# Side-chain swaps in a nanobody against bacterial CTP synthase

The target is bacterial CTP synthase (glutamine hydrolyzing), the enzyme that converts UTP to CTP; the chain shown may be just one domain.

Target sequence: MKKVALIAEYDPSFEPHVATERALRHSADGAGLEIKGDWISTEDLGPELYSEYQGLWIGPGSPYRNMRKTLEVIRYARENDVPLLGTCGGFQHVILEIARNMLGFKEAEHAEYDPYASDLFISELACSLAGREMALSLTQGSRAAALYGSTRTTERYYCNFGVNPAYVEELKKAPIRVSGSDAEGEIRVVEIPAHRFFIATLFVPQARSTRSCPHPLVDGFVKAVSAPLTRFS

Starting nanobody: DVQLVESGGGLVQPGGSLRLSCAASESTISLYPMAWYRQGPGEQRELVAVIFPSGKTRYADSVKGRFTISRDNAKNMVYLLMSNLRPEDTAVYYCNRNENDPWGQGTQVTVSS

Modelled complex:
């Protein structure tokens, strides 16, 4: 039986967390796979996680109680080809990890943790997206577009923070692919093409998952967790 | 952008071996996954092997057990050791950092009797 670490400060009254559990089940059941999801607080992250879990889902919610440990786990997945799905706060922390560890911005920060930091890669959105469904475009030829079967989709957001526009050109220097953007060109999806599965979204794909129609990003994540990819699929 | 120069290709008989080299212009390749791709006549370019910053590797099923990717970060070099070559391995081989760089000229590998 494969195991997924669901990383966030679990709150059963927070709709996106409940949706995470359901979406994992929808995709596992739809594929006929035995997958267990365990919630792990960011304070409890440690090296034993790497041998126990075959996939990492950096869940919705912010701030995390332990950003440093969360960034270490994201780095491990990135460097070791461990399947990772980052959503909402998870997307935000994927961006911070890349900024600090790949682009050399050691002081890269999230405005919710420290609004006065010098390099706010994650800043408050001009308009809150919390509770909204918004259209976005997916880059043709990307993993995300292939999973959706389309270059357009509509997704639900729960967040007030996103990529600071001042750092978009710096982020493009990293070996990530911006595979989803909104109508204004704001970054909504990033992925690592050579990885088994490494996709992060500012939106919350689990919120749209149902038993009869599991979300395609979660399907892709579950498949990567459960079996070796054939040709990096 | 990083410039990547492939070399080491050639004509070889089935069952033979070749070692491909990729010279990178930038010394920070250790931070990125580095990969070999190939494109046969009339085919789309396909990922063959990847090496991650940790040293972990992954291979396409068609080459697993026959090809070995490696790198020397001090020399900014990535290698592909190809063994037990088959006619279907005939292609132009390219290296790239996660598909983000301009593609080089590649190096031709031809496997024929």
């Amino acid at each position: 039986m494969k195991k997924v670490a669901l990383i966030a400060e679990y709150d059963p009254s927070f709709e996106p967390h409940v949706a995470t559990e359901r979406a994992l089940r929808h995709s596992a059941d739809g594929a006929g796979l035995e997958i267990k999801g365990d919630w792990i607080s960011t304070e409890d992250l440690g090296p034993e996680l790497y041998s126990e879990y075959q996939g990492l889902w950096i869940g919705p919610g912010s701030p995390y109680r332990n950003m440093r440990k969360t960034l270490e786990v994201i780095r491990y997945a990135r460097e070791n080809d461990v399947p990772l799905l980052g959503t909402c706060g998870g997307f935000q922390h994927v961006i911070l990890e890349i900024a600090r560890n790949m682009l050399g911005f050691k002081e890269a920060e999230h405005a919710e943790y420290d609004p006065y930091a010098s390099d706010l890669f994650i800043s408050e959105l001009a308009c809150s997206l919390a509770g909204r469904e918004m259209a976005l475009s997916l880059t043709q030829g990307s993993r995300a577009a292939a999973l959706y079967g389309s270059t357009r989709t509509t997704e639900r957001y729960y967040c007030n923070f996103g990529v600071n526009p001042a750092y978009v050109e710096e982020l493009k220097k990293a070996p990530i692919r911006v595979s989803g953007s909104d109508a204004e060109g704001e970054i909504r999806v990033v992925e690592i093409p050579a990885h088994r599965f490494f996709i992060a979204t500012l939106f919350v794909p689990q919120a749209r998952s149902t038993r009869s129609c599991p979300h395609p990003l979660v399907d892709g994540f579950v498949k990567a967790v459960s079996a070796p990819l054939t040709r990096f699929s | 952008d990083v410039q990547l120069v492939e070399s080491g290709g050639g004509l070889v008989q089935p069952g033979g071996s070749l070692r491909l080299s990729c010279a990178a212009s930038e010394s920070t390749i250790s931070l990125y996954p580095m990969a070999w791709y190939r494109q046969g006549p009339g085919e789309q370019r396909e990922l063959v092997a990847v090496i991650f910053p940790s040293g972990k590797t992954r291979y396409a099923d068609s080459v697993k057990g026959r090809f070995t990717i490696s790198r020397d970060n001090a020399k900014n070099m990535v290698y592909l050791l190809m063994s037990n070559l088959r006619p279907e391995d005939t292609a132009v081989y390219y290296c790239n950092r996660n598909e983000n760089d301009p593609w080089g000229q590649g190096t031709q590998v031809t496997v024929s009797s």

The target site combines helical residues (including R78–N80 and M102), strand residues R177 and I192, and loops bearing D81, P175, P193–R196 and T230–F232. Numbering runs sequentially along each chain, without an antibody scheme. All structures and outcomes here are model predictions, not experimental measurements.

Swaps are always in the nanobody. Each mutant is compared with the parent sequence, the best design up to that point.

## 1. M34L+G55R+N98S+N100G

Binder M34 and G55 make no stable contact. In CDR3, N98 hydrogen-bonds to the backbone of target P175 and A194, and N100 to that of target A174. This variant is thought to leave the nanobody better able to bind, and becomes the parent sequence. S98 retains the A194 bond, while L34, R55 and G100 make no lasting contact. With bonds lost, the contacts do not explain the gain.

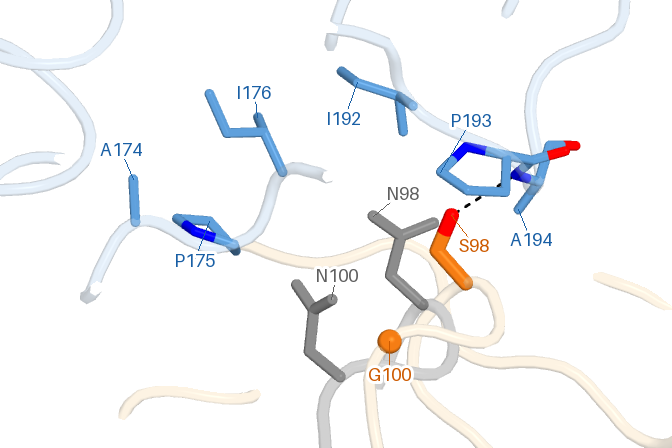
N98S+N100G near target A174, P175 and A194, with old side chains gray, new ones orange and target residues blue. The close-ups each come from a single predicted structure, whose polar contacts are dashed; the description keeps to bonds found in a majority of the models.

## 2. P33G+K56Y+S98G

Binder P33 rests against target A194, K56 hydrogen-bonds to the backbone of target N80, and S98 to that of target A194. Predicted binding, given these swaps, drops sharply. No reliable complex emerges. The glycines may loosen CDR1 and CDR3 while removing the side chains that meet A194.

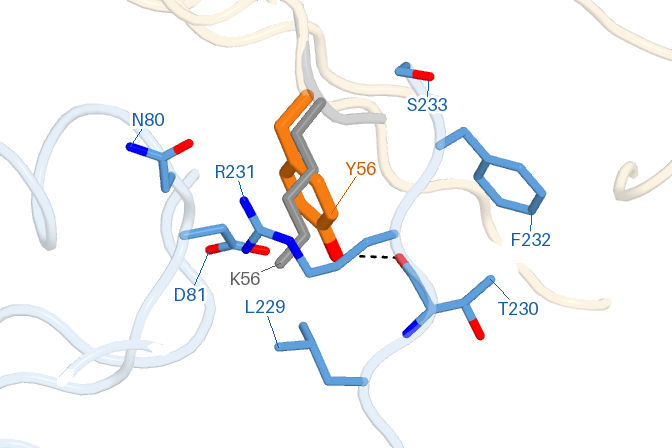
K56Y near target N80, D81 and R231.

## 3. Y32N+S54A+K56I+R58I

Binder Y32 lies against target P175, S54 hydrogen-bonds to target E79 and N80, and K56 to N80. R58 forms a salt bridge with target D81 and bonds to the target A194 backbone. Incorporating these swaps is expected to reduce affinity greatly. The pose becomes uncertain, plausibly because alanine and isoleucine cannot supply CDR2's side-chain hydrogen bonds.

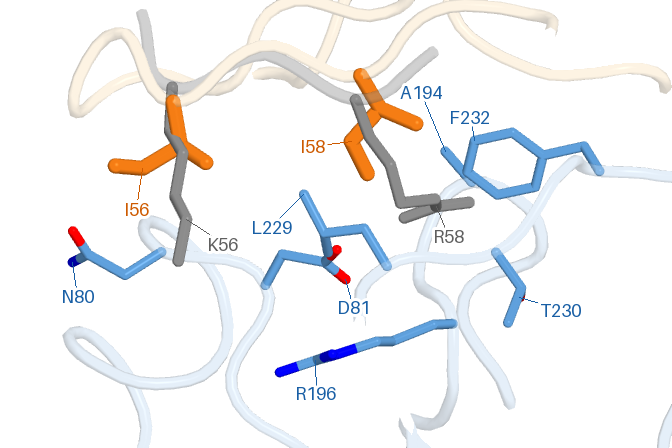
R58I+K56I near target N80, D81 and R196.

## 4. Y32M+S54N+R58M

These swaps replace the binder's ring on target P175, its serine at target E79 and N80, and its arginine at target D81. The variant is predicted to be far less able to bind. It has no dependable pose. Methionine offers much of arginine's reach without its charge, so D81 probably goes unpaired.

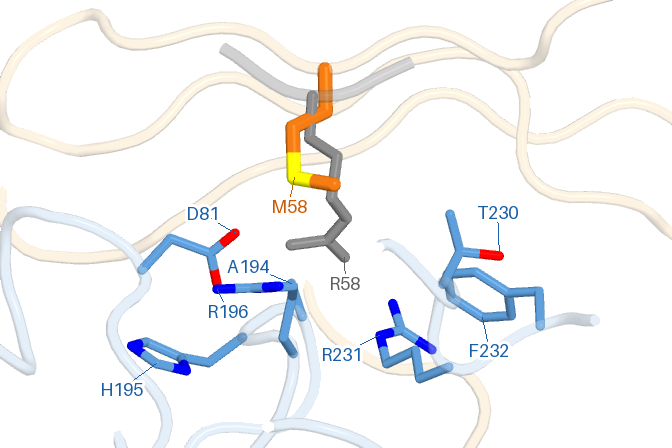
R58M near target D81, A194 and R196.

## 5. F52K+P53N+Y59W

In CDR2, F52 packs against target D81 and H195, P53 against target E79, and Y59 against target F232. Modelled binding falls steeply with these swaps. The nanobody cannot be placed with confidence. Although lysine might seem suited to this acidic patch, the phenyl ring and rigid proline may matter more for their shape.

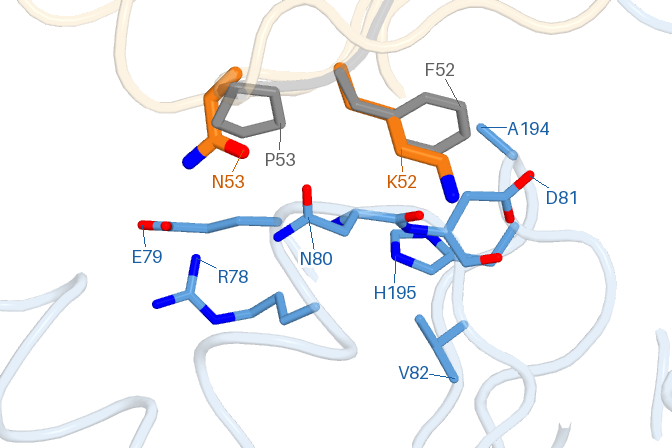
F52K+P53N near target E79, D81 and H195, overlaid on the parent pose.

## 6. Y32F+K56Q+T57D

Binder Y32 contacts target P175, K56 bonds to target N80, and T57 grazes target R231 and F232. These swaps are expected to cut affinity heavily. F32 touches target M102 and P175, Q56 hydrogen-bonds to R231, and D57 stays peripheral. Q56 lacks the N80 backbone bond and binder S98 loses its bond to target A194, which may outweigh the new contacts.

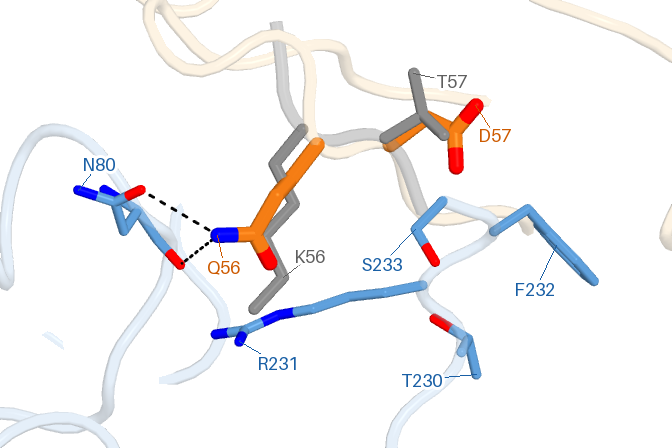
K56Q+T57D near target N80, R231 and F232.

## 7. Y32W+F52G+T57V+R58N

Binder Y32 meets target P175, F52 covers target D81 and H195, T57 skims target F232, and R58 pairs with D81. The variant is thought to be much less able to bind. No trustworthy pose results. Losing both the ring and the positive charge beside D81 is a likely cause.

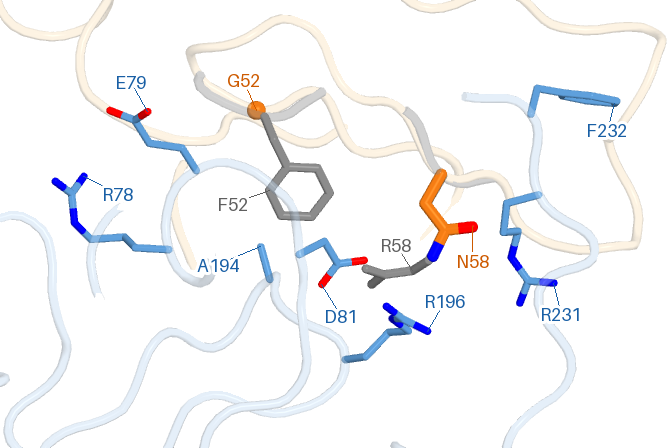
R58N+F52G near target D81, A194 and R196, overlaid on the parent pose.

## 8. S30R+S98D+E99D

Binder S30 has no stable partner, S98 bonds to the target A194 backbone, and E99 lies against target P193. Computed binding, given these swaps, drops markedly. The binding mode is unresolved. Aspartate at 98 may be unfavorable because it cannot normally donate a hydrogen bond to a backbone carbonyl.

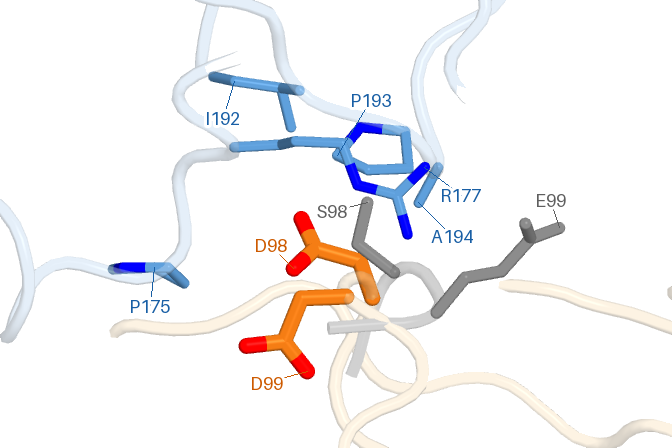
S98D+E99D near target R177, P193 and A194.

## 9. L31V+Y59W+S98M

Binder L31 brushes target R78, N101 and M102, Y59 contacts target F232, and S98 bonds to target A194. Incorporating these swaps is predicted to boost affinity, and the mutant becomes the parent sequence. V31 makes a backbone hydrogen bond to R78, and M98 trades the A194 bond for nonpolar packing on target P175, I176 and P193. Binder R97 gains a bond to the target K173 backbone, while W59 hardly reaches the target. The new bonds and packing may all contribute.

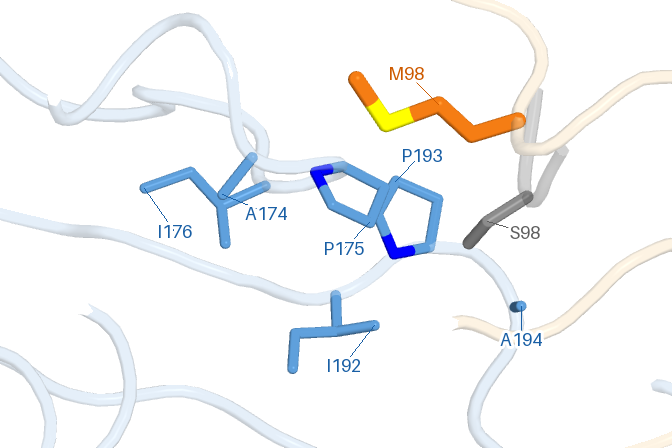
S98M near target P175, I176 and P193.

## 10. F52I+P53H+W59F+M98L

Binder F52 contacts target D81, A194 and H195, P53 meets target E79, W59 skims target F232, and M98 lies on target P175, I176 and P193. The variant is predicted to be far less able to bind. Its placement is uncertain. Hydrophobicity alone seems insufficient, as branched side chains reproduce neither a flat ring nor a flexible methionine.

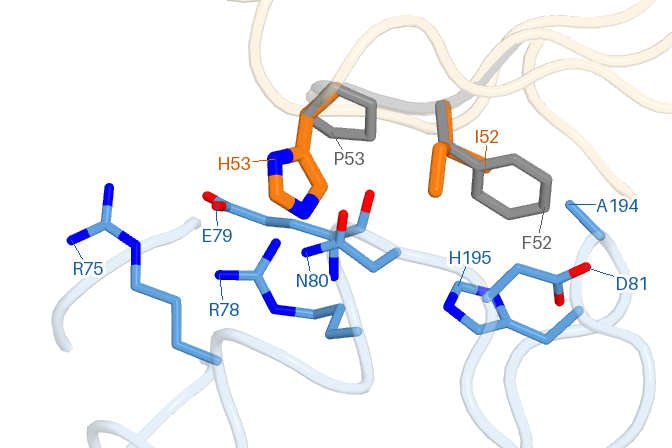
F52I+P53H near target E79, D81 and H195, overlaid on the parent pose.

## 11. V31Y+S54N+R58F

Binder V31 bonds through its backbone to target R78, S54 to target E79 and N80, and R58 pairs with target D81. Expected binding declines steeply. No convincing complex forms. Phenylalanine cannot make the salt bridge, and asparagine, though polar, may be too large for serine's place.

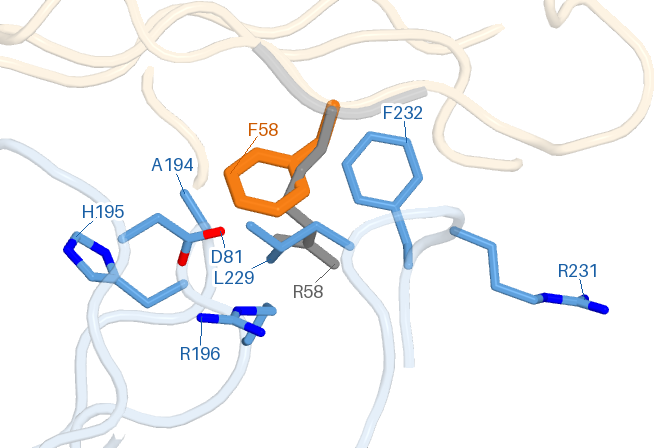
R58F near target D81, A194 and R196, overlaid on the parent pose.

## 12. P53R+R58L+M98I

Binder P53 rests on target E79, R58 bridges to target D81, and M98 packs around target P175. These swaps are predicted to lower affinity greatly. The pose is again unreliable. An arginine beside E79 apparently cannot compensate for the residues removed.

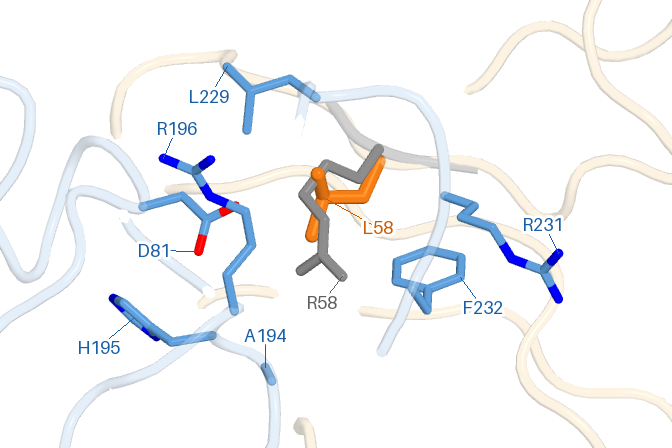
R58L near target D81, H195 and R196, overlaid on the parent pose.

## 13. P33L+W59Y+M98S

Binder P33 touches target A194, W59 grazes target R231 and F232, and M98 contacts target P175, I176 and P193. This variant is thought to be far better able to bind, and becomes the parent sequence. L33 and framework L47 both pack on A194, S98 regains its bond there, and Y59 remains marginal. Binder E99 gains a salt bridge with target R177, while R97 loses its bond to target K173.

Because 59 and 98 revert, the mutant differs from the parent sequence established in mutant 1 only by L31V+P33L. Leucine may improve the fit around A194, although its effect is not separated from that of V31.

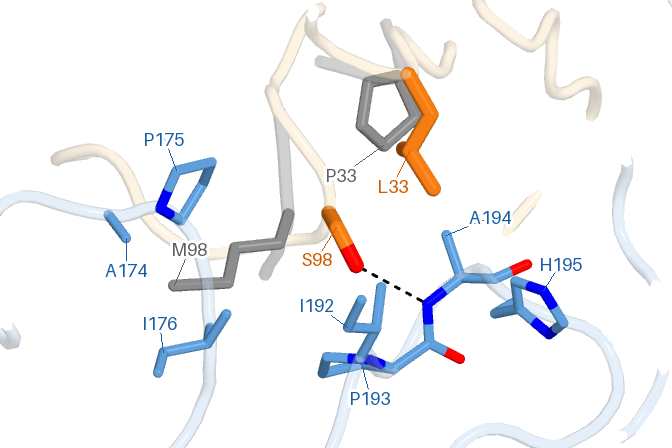
M98S+P33L near target P175, P193 and A194.

## 14. S54Y+R58Y+S98T

Binder S54 bonds to target E79 and N80, R58 to target D81 and A194, and S98 to A194. Modelled binding, given these swaps, drops sharply. No pose is well supported. Each replacement carries a hydroxyl, but tyrosine probably crowds position 54 and cannot replace the charge at 58.

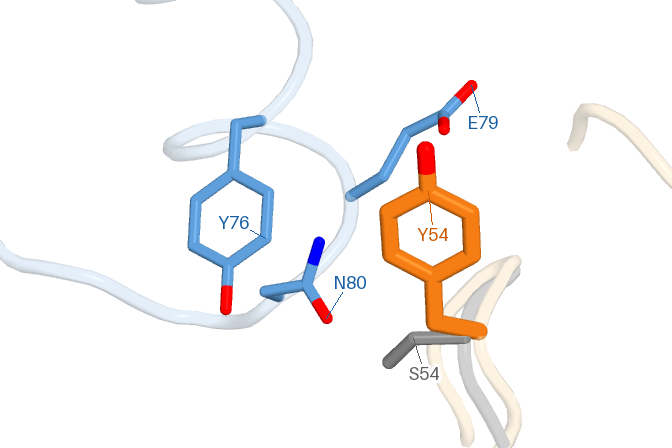
S54Y near target Y76, E79 and N80, overlaid on the parent pose.

## 15. Y32S+P53N+Y59F+S98K

Binder Y32 packs against target M102 and P175, P53 against target E79, Y59 skims target T230 and F232, and S98 bonds to target A194. Incorporating these swaps is expected to reduce affinity substantially. N53 hydrogen-bonds to E79 and K98 to the backbone of target K172 and A174, while F59 stays peripheral. However, S32 loses M102, position 98 and binder L47 lose A194, and binder S54 loses its backbone-to-backbone bond with E79. The new bonds may come at the cost of the overall fit.

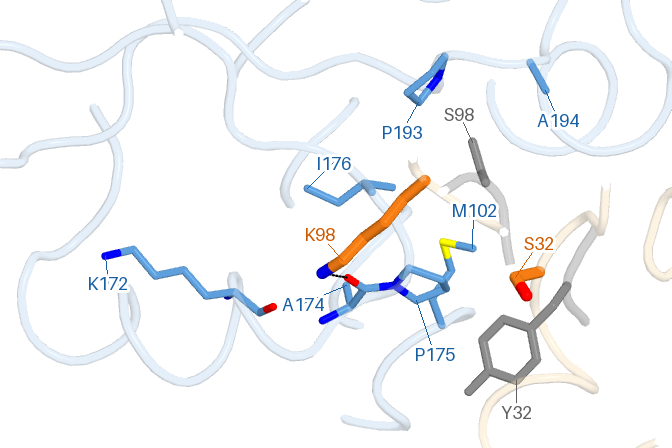
S98K+Y32S near target M102, K172, A174 and P175.

## 16. Y32F+S54D+Y59K

Binder Y32 covers target M102 and P175, S54 bonds to target E79 and N80, and Y59 lightly touches target F232. The variant is predicted to be much less able to bind. Its orientation is unresolved. Aspartate at 54 would bring negative charge near target E79 and D81 while removing a hydrogen-bond donor.

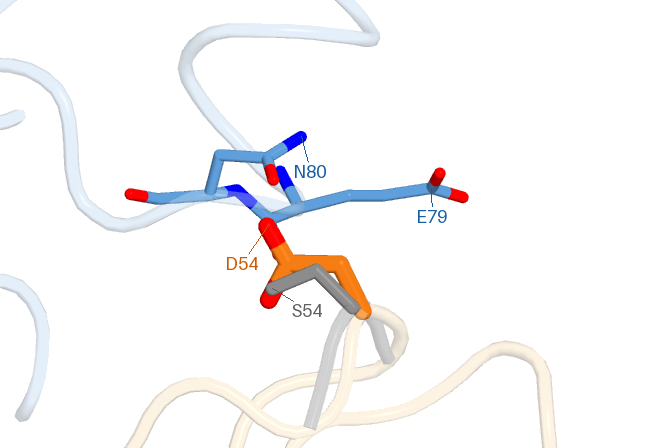
S54D near target E79 and N80, overlaid on the parent pose.

## 17. Y32F+K56Q+R58F

Binder Y32 contacts target M102 and P175, K56 lies against target N80, and R58 bonds to target D81 and A194. Computed binding falls steeply. F32 preserves the packing and Q56 bonds to the N80 backbone, but F58, lying against target R231 and F232, makes neither of arginine's bonds. That loss is a plausible cause, though Y32F+K56Q also accompanies a large decline in mutant 6, where R58 is kept.

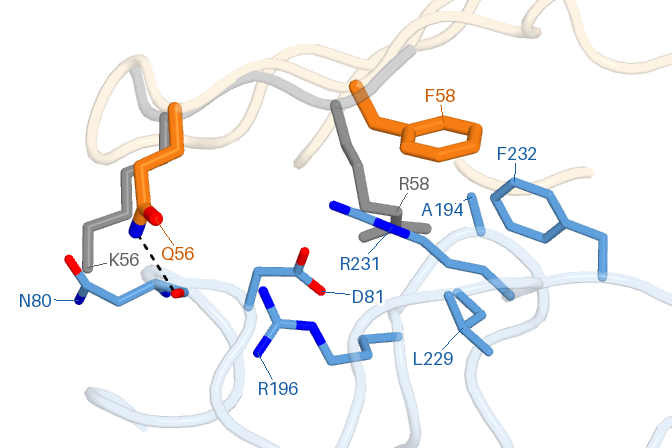
R58F+K56Q near target N80, D81 and R231.

## What the predictions favor

The best design is mutant 13, which carries L31V+P33L+M34L+G55R+N98S+N100G relative to the start. It is predicted to bind far better, with a confidently modelled interface.

Final sequence: DVQLVESGGGLVQPGGSLRLSCAASESTISVYLLAWYRQGPGEQRELVAVIFPSRKTRYADSVKGRFTISRDNAKNMVYLLMSNLRPEDTAVYYCNRSEGDPWGQGTQVTVSS

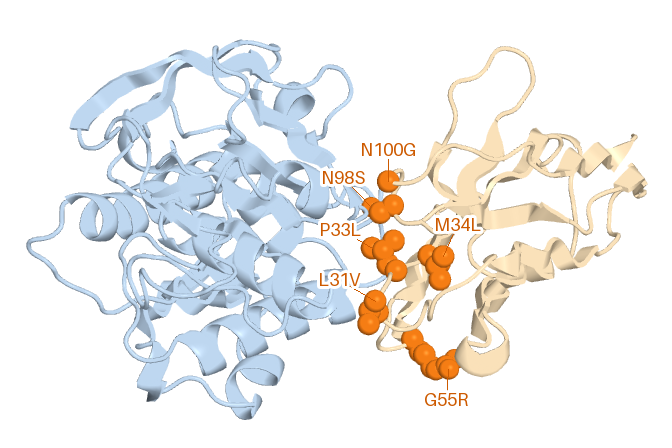
The final complex, with the target pale blue, the nanobody pale orange and side chains differing from the start as orange spheres.

The predictions favor a CDR2 matched to target E79–D81: an aromatic F52, a rigid P53, a small hydrogen-bond donor at S54, and R58 to pair with D81. Target A194 suits nonpolar packing from binder L33 and L47 and backbone hydrogen bonds from binder S98 and R58. Methionine is also tolerated at 98. On the flanks, binder V31 bonds through its backbone to target R78, Y32 covers target M102 and P175, and acidic E99 pairs with target R177.

Every mutant that alters binder position 32, 52, 53, 54, 56 or 58 fares far worse, although no swap is tested alone. The predictions argue most consistently against removing the charge at 58, replacing the serine at 54, or trading the bonds to target E79 and D81 for peripheral contacts.